Side-chain substitutions in a nanobody against ribosomal protein eL30

The target was the archaeal large ribosomal subunit protein eL30.

Target sequence: MTESTNNIRLAVDTGEAALGLNSVIGSIKNNTAKLIILAKVNDNDILEDIQHMAKVAEISVQLFEGNSMDLGSLCGKPFSVSALSIINPGASDILKGLEKKSDK

Starting nanobody sequence: EVQLVESGGGLVQPGGSLTLSCAASGFTVSSYVMAWYRQAPGKKRELVAGIYSSGSTVYMDSVKGRFTISRDNAKNSVYLQMNSLRAEDTAVYYCATVPRRDNTISLYPGYYALWGQGTLVTVSS

Predicted starting complex, target first:
Amino acid sequence: MTESTNNIRLAVDTGEAALGLNSVIGSIKNNTAKLIILAKVNDNDILEDIQHMAKVAEISVQLFEGNSMDLGSLCGKPFSVSALSIINPGASDILKGLEKKSDK
Amino acid sequence: EVQLVESGGGLVQPGGSLTLSCAASGFTVSSYVMAWYRQAPGKKRELVAGIYSSGSTVYMDSVKGRFTISRDNAKNSVYLQMNSLRAEDTAVYYCATVPRRDNTISLYPGYYALWGQGTLVTVSS
């Protein structure tokens, strides 16, 4: 469990990530998102929409244990992050085993 | 050596209750995330509920308020208490885990490295 939070932070620091609901939606529509990470929120309706969009686009979704303040802090940001997408994992192993299948 | 074994499935009427068990061997159940998945005939496996190593939980909306995931560290087991069962809950239920340091539960079954054999739950009048 130690350093498990570093995979997300490492991806944000060394790779490319979209932070926030609108940016995540954009990355899904542009087919650049490889993985979506969702924080716990009180009202889950918007995150349900993202989960459905990701399912249609065959993008893996992970559910982060903490709330949006916790996820924002993990990313090194002074603001809450309720959703993020990984576009480029950088030096992290965050996408290992989650590769999308083509030609099914 | 390392395995998960589900049990507790059976035939139940709509509105009924069942408790599923997932006994782990070869590793400590509280060290990793644990998840329950289900697969209805002709459908893909889908996440039902998960429990993080810290003990906090997450539920899919289809089961929220009806199902409860829990963990008993002394018995090295995870449970799924299923109440108010409906016909659409009919499925083979699996428990799964992954020996990763991530603090996330994935909706993608390919994330998990270890699966049980499954236990069948049939909700029928």

Every structure and binding outcome described here was computed, and none was measured.

The first variant changed T to I at position 104, in the binder's CDR3. T104 had hydrogen-bonded to target Q62 and lain against the strand residues Q62, L63 and F64. With this substitution, predicted affinity rose. I104 gave up the hydrogen bond and the L63 contact but still rested on Q62 and F64, suggesting that this site suited a larger nonpolar group better than a hydroxyl. The variant became the parent sequence, the basis for further substitution and comparison.

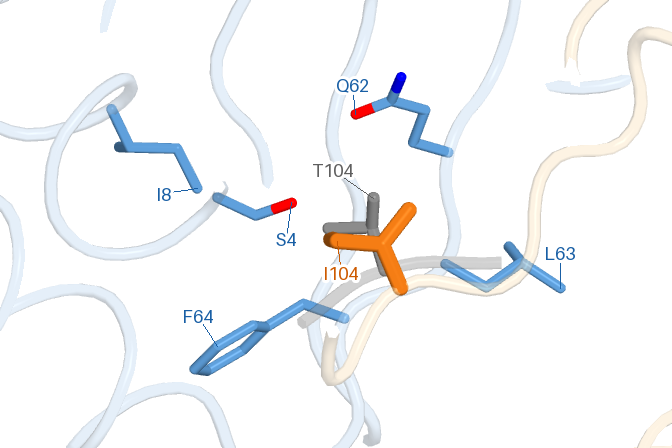
T to I at position 104, with the old side chain gray, the new one orange, and target residues including Q62, L63 and F64 blue. Dashes in these pictures mark polar contacts in a single prediction; the text goes by what most predictions agree on, which may be fewer bonds.

The next variant combined Y to K at position 52 and S to N at position 54, in CDR2, with N to F at position 103, in CDR3. All three original residues had contacted target E65; Y52 also bonded to the target's L63 backbone, and N103 met its T2 and F64. Predicted binding strength shrank sharply, and the parent sequence was kept. No reliable binding arrangement emerged, and the effects of the three substitutions could not be separated.

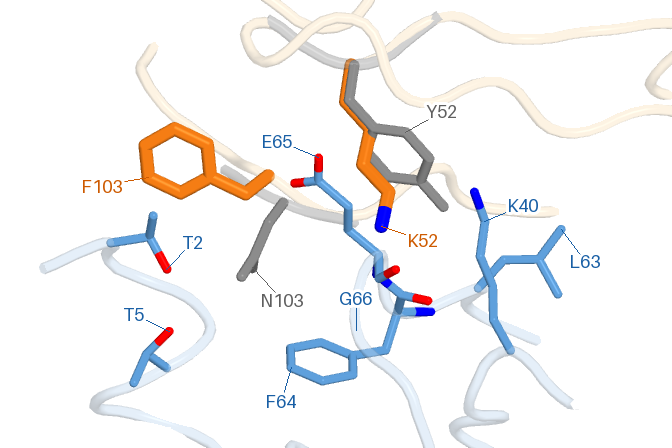
N to F at position 103 and Y to K at position 52, overlaid on the parent's pose near target L63, F64 and E65.

In CDR2, V to Y at position 58 replaced a side chain resting on target L63. Carrying it, the nanobody was predicted to bind more weakly than the parent sequence. Y58 still touched L63, and binder I105 gained packing there, so the contacts did not explain the loss. V58 was retained.

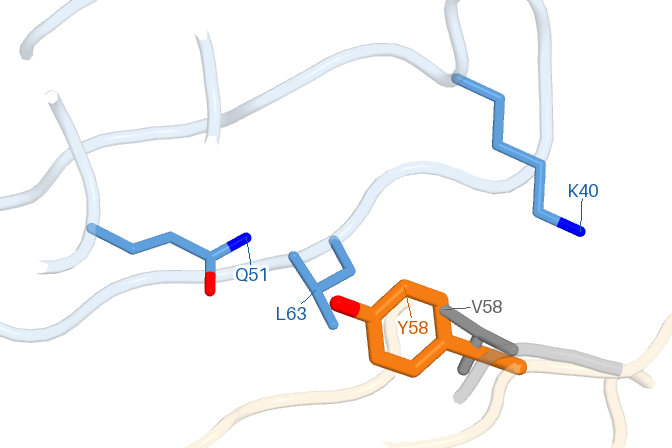
V to Y at position 58, with target K40, Q51 and L63.

N to D at position 103 altered a residue that hydrogen-bonded to target T2, lay against F64 and E65, and paired with the E65 backbone. The substitution rendered the binder far less potent in the prediction, and it was dropped. The complex could not be modelled with confidence. Because D is nearly the same size as N, a likely cause was its negative charge beside target E65.

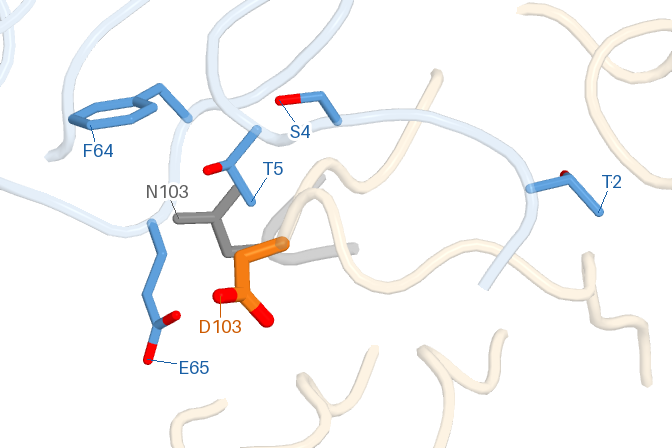
N to D at position 103, with target T2, F64 and E65.

Three CDR3 substitutions came together: R to L at position 101, D to K at position 102 and S to M at position 106. R101 had grazed target T2 and E3, while D102 hydrogen-bonded to target S4 and S106 to the target's V61 backbone. Through these changes, predicted affinity held about steady, and the parent sequence stayed. K102 settled against target T2, L101 and M106 made only glancing contacts, and some packing on target L63 and L98 disappeared. Either the lost interactions mattered little or gains offset them.

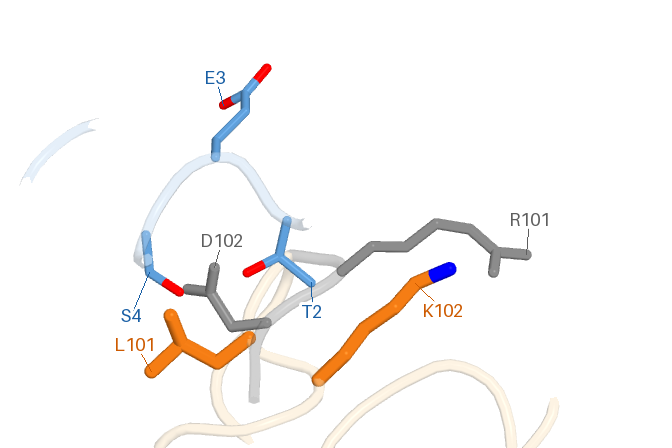
D to K at position 102 and R to L at position 101, with target T2, E3 and S4.

Another variant joined D to Y at position 102, S to T at position 106 and L to F at position 107. D102 and S106 had bonded to target S4 and V61, respectively; L107 paired with the V61 backbone and nestled among target Q51, V61 and L63. For this variant, computed binding strength shrank greatly, and it was set aside. Its placement on the target was uncertain. The added rings may have crowded the interface, though neither was tested alone.

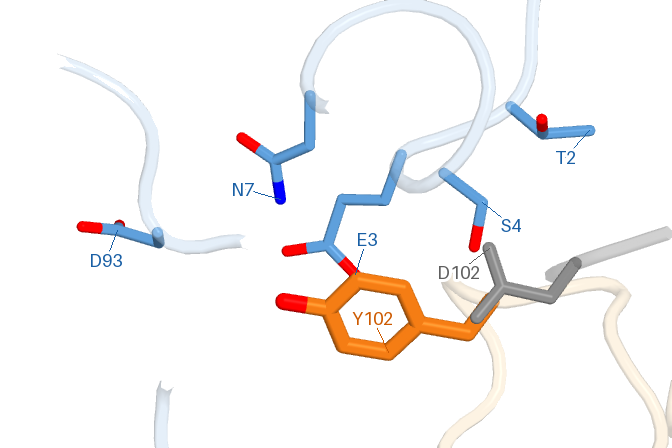
D to Y at position 102, overlaid on the parent's pose near target T2, E3 and S4.

Y to P at position 108 removed a CDR3 ring that leaned on target L98. Carrying P108, the nanobody was predicted to be a much weaker binder, so Y108 stayed. No dependable complex was obtained. Proline restricts the backbone and lacks an amide hydrogen, so it may have distorted the loop next to binder L107.

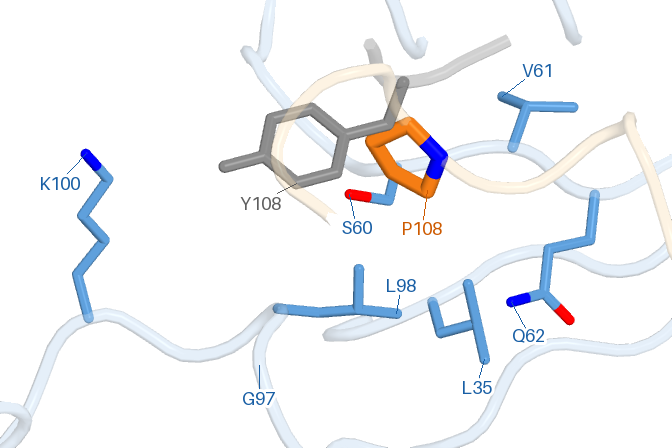
Y to P at position 108, overlaid on the parent's pose near target S60, V61 and L98.

R to Y at position 100 replaced a CDR3 residue that formed a salt bridge with E3, in a target helix. This rendered the modelled binder less potent and was not kept. Y100 found no lasting partner, and binder S106 lost its bond to target V61. A neutral ring presumably could not replace the attraction between opposite charges.

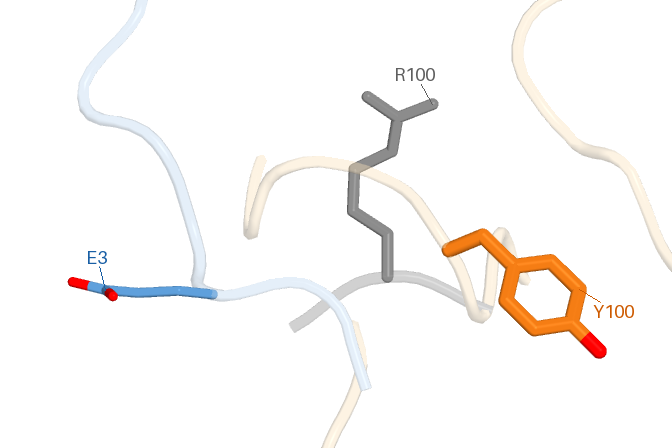
R to Y at position 100, with target E3.

S to T at position 54 added a methyl group to a residue hydrogen-bonded to target E65. With this modification, predicted affinity fell, and S54 was retained. T54 kept the bond, and both it and binder S56 pressed against E65, but the backbone bond between binder N103 and E65 was lost. The extra bulk may have disturbed that pairing.

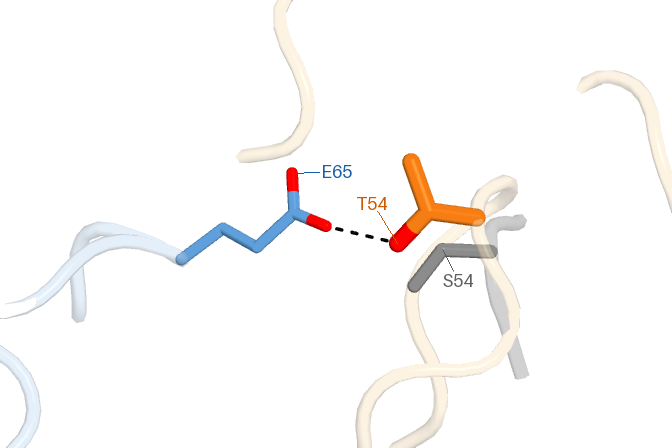
S to T at position 54, with target E65.

N to F at position 103 was then made alone, at the residue contacting target T2, F64 and E65. For this variant, predicted binding strength dropped steeply, and the parent sequence stood. There was no trustworthy structure to inspect. Taken with the result for D103, this suggested that the site disfavored bulk as well as negative charge.

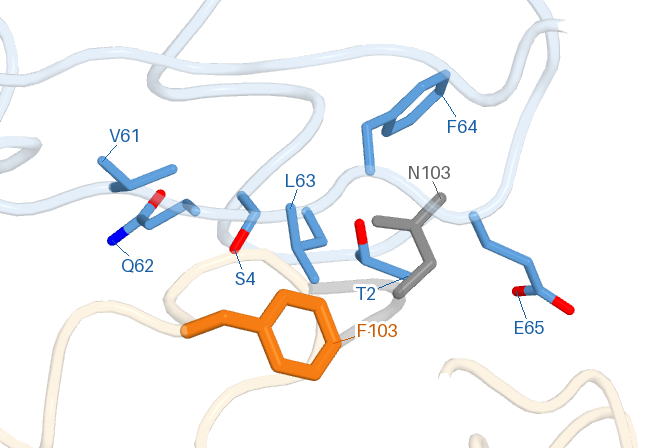
N to F at position 103, overlaid on the parent's pose near target T2, F64 and E65.

A to P at position 113 changed a CDR3 residue with no consistent target contact. Carrying it, the nanobody was predicted to be a stronger binder, and it became the parent sequence. P113 likewise made no lasting contact, while binder S56 exchanged its hydrogen bond to target E65 for packing. The contacts offered no clear explanation, but proline may have stiffened the loop in a shape suited to binding.

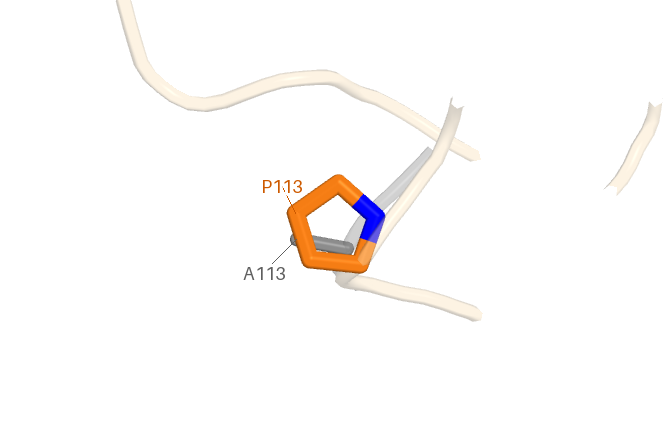
A to P at position 113, with no target residue near enough to draw.

The next variant combined Y to N at position 52, N to D at position 103 and Y to F at position 108. On the target, Y52 had contacted L63 and E65, N103 had met T2, F64 and E65, and Y108 had touched L98. The substitutions rendered the binder far less potent by prediction and were discarded. No convincing bound structure appeared. D103 had been damaging alone and might have sufficed here.

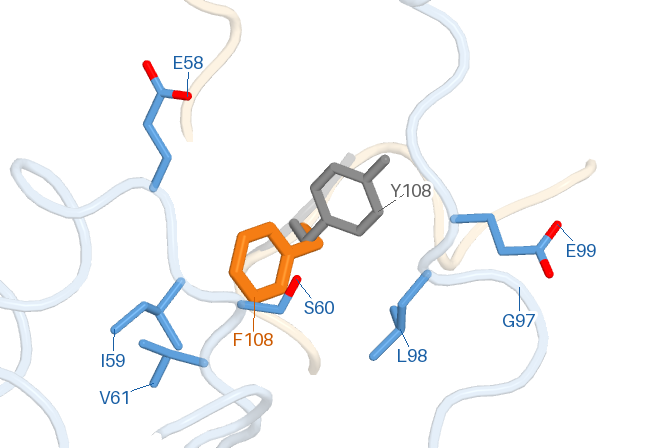
Y to F at position 108, overlaid on the parent's pose near target S60 and L98.

V to M at position 58 was joined with Y to I at position 108 and Y to N at position 111. V58 had rested on target L63 and Y108 on target L98, while Y111, in CDR3, skimmed target S4, Q62 and L98. Through these substitutions, predicted affinity fell sharply, and the parent sequence was kept. The binding geometry was unresolved. Losing two aromatic rings may have unsettled CDR3, but no single cause was isolated.

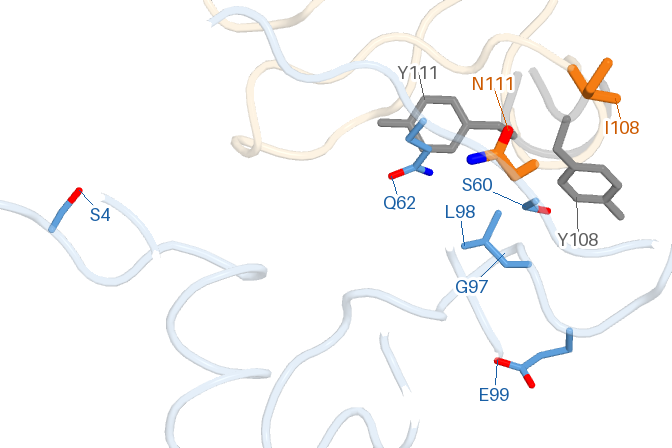
Y to I at position 108 and Y to N at position 111, with target S60, Q62 and L98.

Another variant carried D to S at position 102, N to S at position 103 and Y to N at position 108. On the target, D102 had bonded to S4, N103 had engaged T2, F64 and E65, and Y108 had leaned on L98. For this variant, predicted binding strength grew, and it became the parent sequence. S102 only brushed target S4, but S103 bonded to S4 through its backbone and preserved the F64 contact and E65 pairing. N108 still touched target L98 and added a hydrogen bond to target S60. Small, neutral polar side chains apparently suited these sites, despite some packing lost at target Q51 and E65, although the credit belonged to the set as a whole.

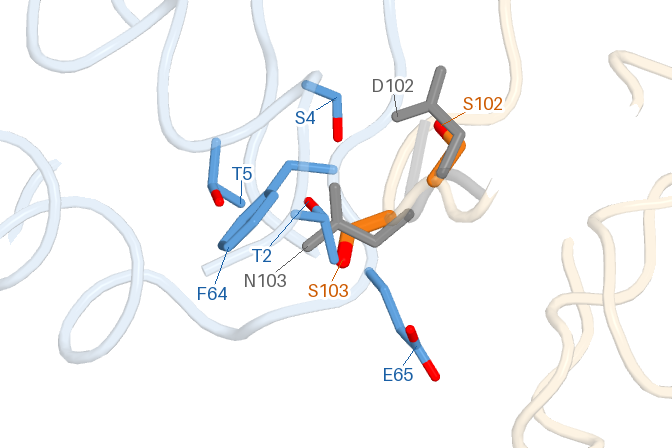
N to S at position 103 and D to S at position 102, with target S4, F64 and E65.

T to Y at position 57, in CDR2, was combined with S to L at position 106 and N to Y at position 108. The outgoing residues had hydrogen-bonded to target K40, V61 and S60, respectively. Carrying these substitutions, the nanobody was expected to bind far more weakly, and they were dropped. It could not be placed reliably on the target. Removing two nearby polar side chains may have been costly, though earlier parent sequences had accommodated Y108.

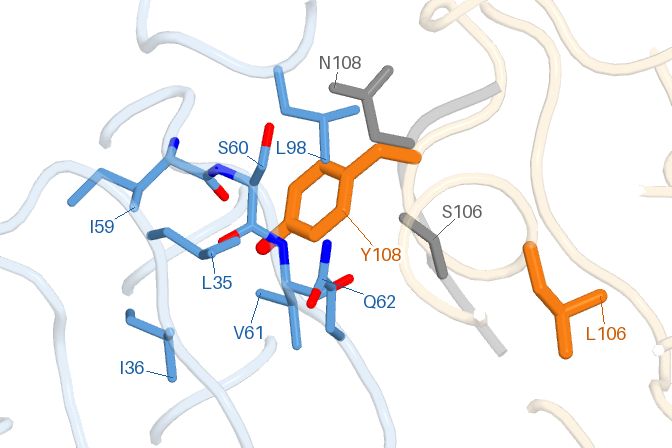
N to Y at position 108 and S to L at position 106, overlaid on the parent's pose near target S60, V61 and L98.

T to W at position 57 enlarged a residue whose backbone bonded to target K40. It rendered the modelled binder neither clearly more nor less potent and was not adopted. W57 kept the bond, and binder S56 gained one to target E65. A contact made through the backbone probably depended little on the side chain.

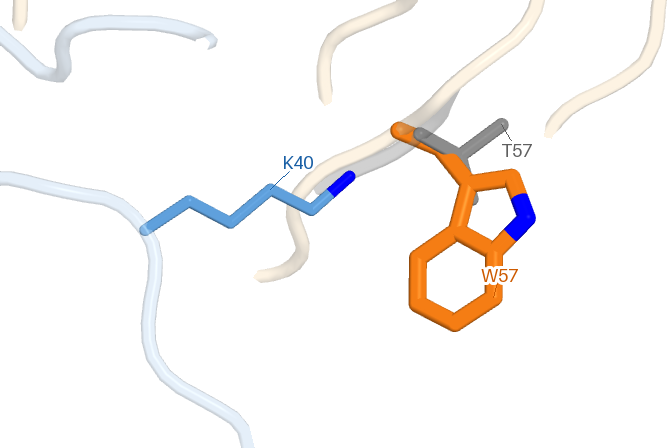
T to W at position 57, with target K40.

G to L at position 110 added a side chain where CDR3 grazed target G97. With this substitution, predicted affinity held about steady, and G110 was retained. L110 only skimmed target G97 and L98, probably burying too little surface to matter.

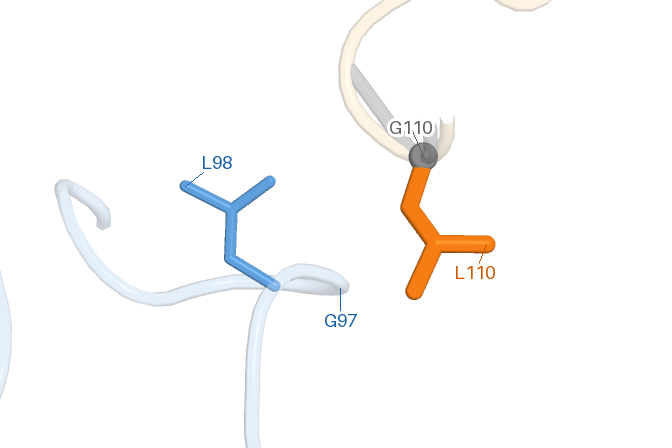
G to L at position 110, with target G97 and L98.

The best design overall carried S102, S103, I104, N108 and P113. It had a confidently modelled interface and was predicted to bind far better than the starting nanobody.

Final sequence: EVQLVESGGGLVQPGGSLTLSCAASGFTVSSYVMAWYRQAPGKKRELVAGIYSSGSTVYMDSVKGRFTISRDNAKNSVYLQMNSLRAEDTAVYYCATVPRRSSIISLNPGYYPLWGQGTLVTVSS

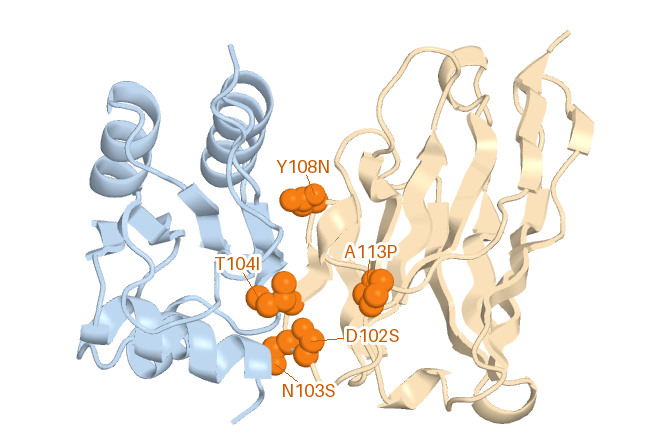
The whole final complex, with the target pale blue, the binder pale orange and side chains that differ from the start as orange spheres.

The predictions favored a binder whose CDR3 positions 103, 105 and 107 paired backbone to backbone with target E65, L63 and V61. Along that stretch they favored nonpolar I104 against target Q62 and F64, with L107 retained against V61 and L63, and a small, neutral polar residue at position 103. S102, S103 and N108 were favored as a group, as was P113 on its own away from the target. Binder R100 supplied a positive charge for target E3, while in CDR2, Y52 and the compact S54 and V58 engaged target L63 and E65. Positions 57 and 110 accepted larger residues without clear benefit. The predictions disfavored an acid or a bulky ring at position 103, proline at 108, a neutral ring in place of R100, and the added bulk of T at 54 or Y at 58.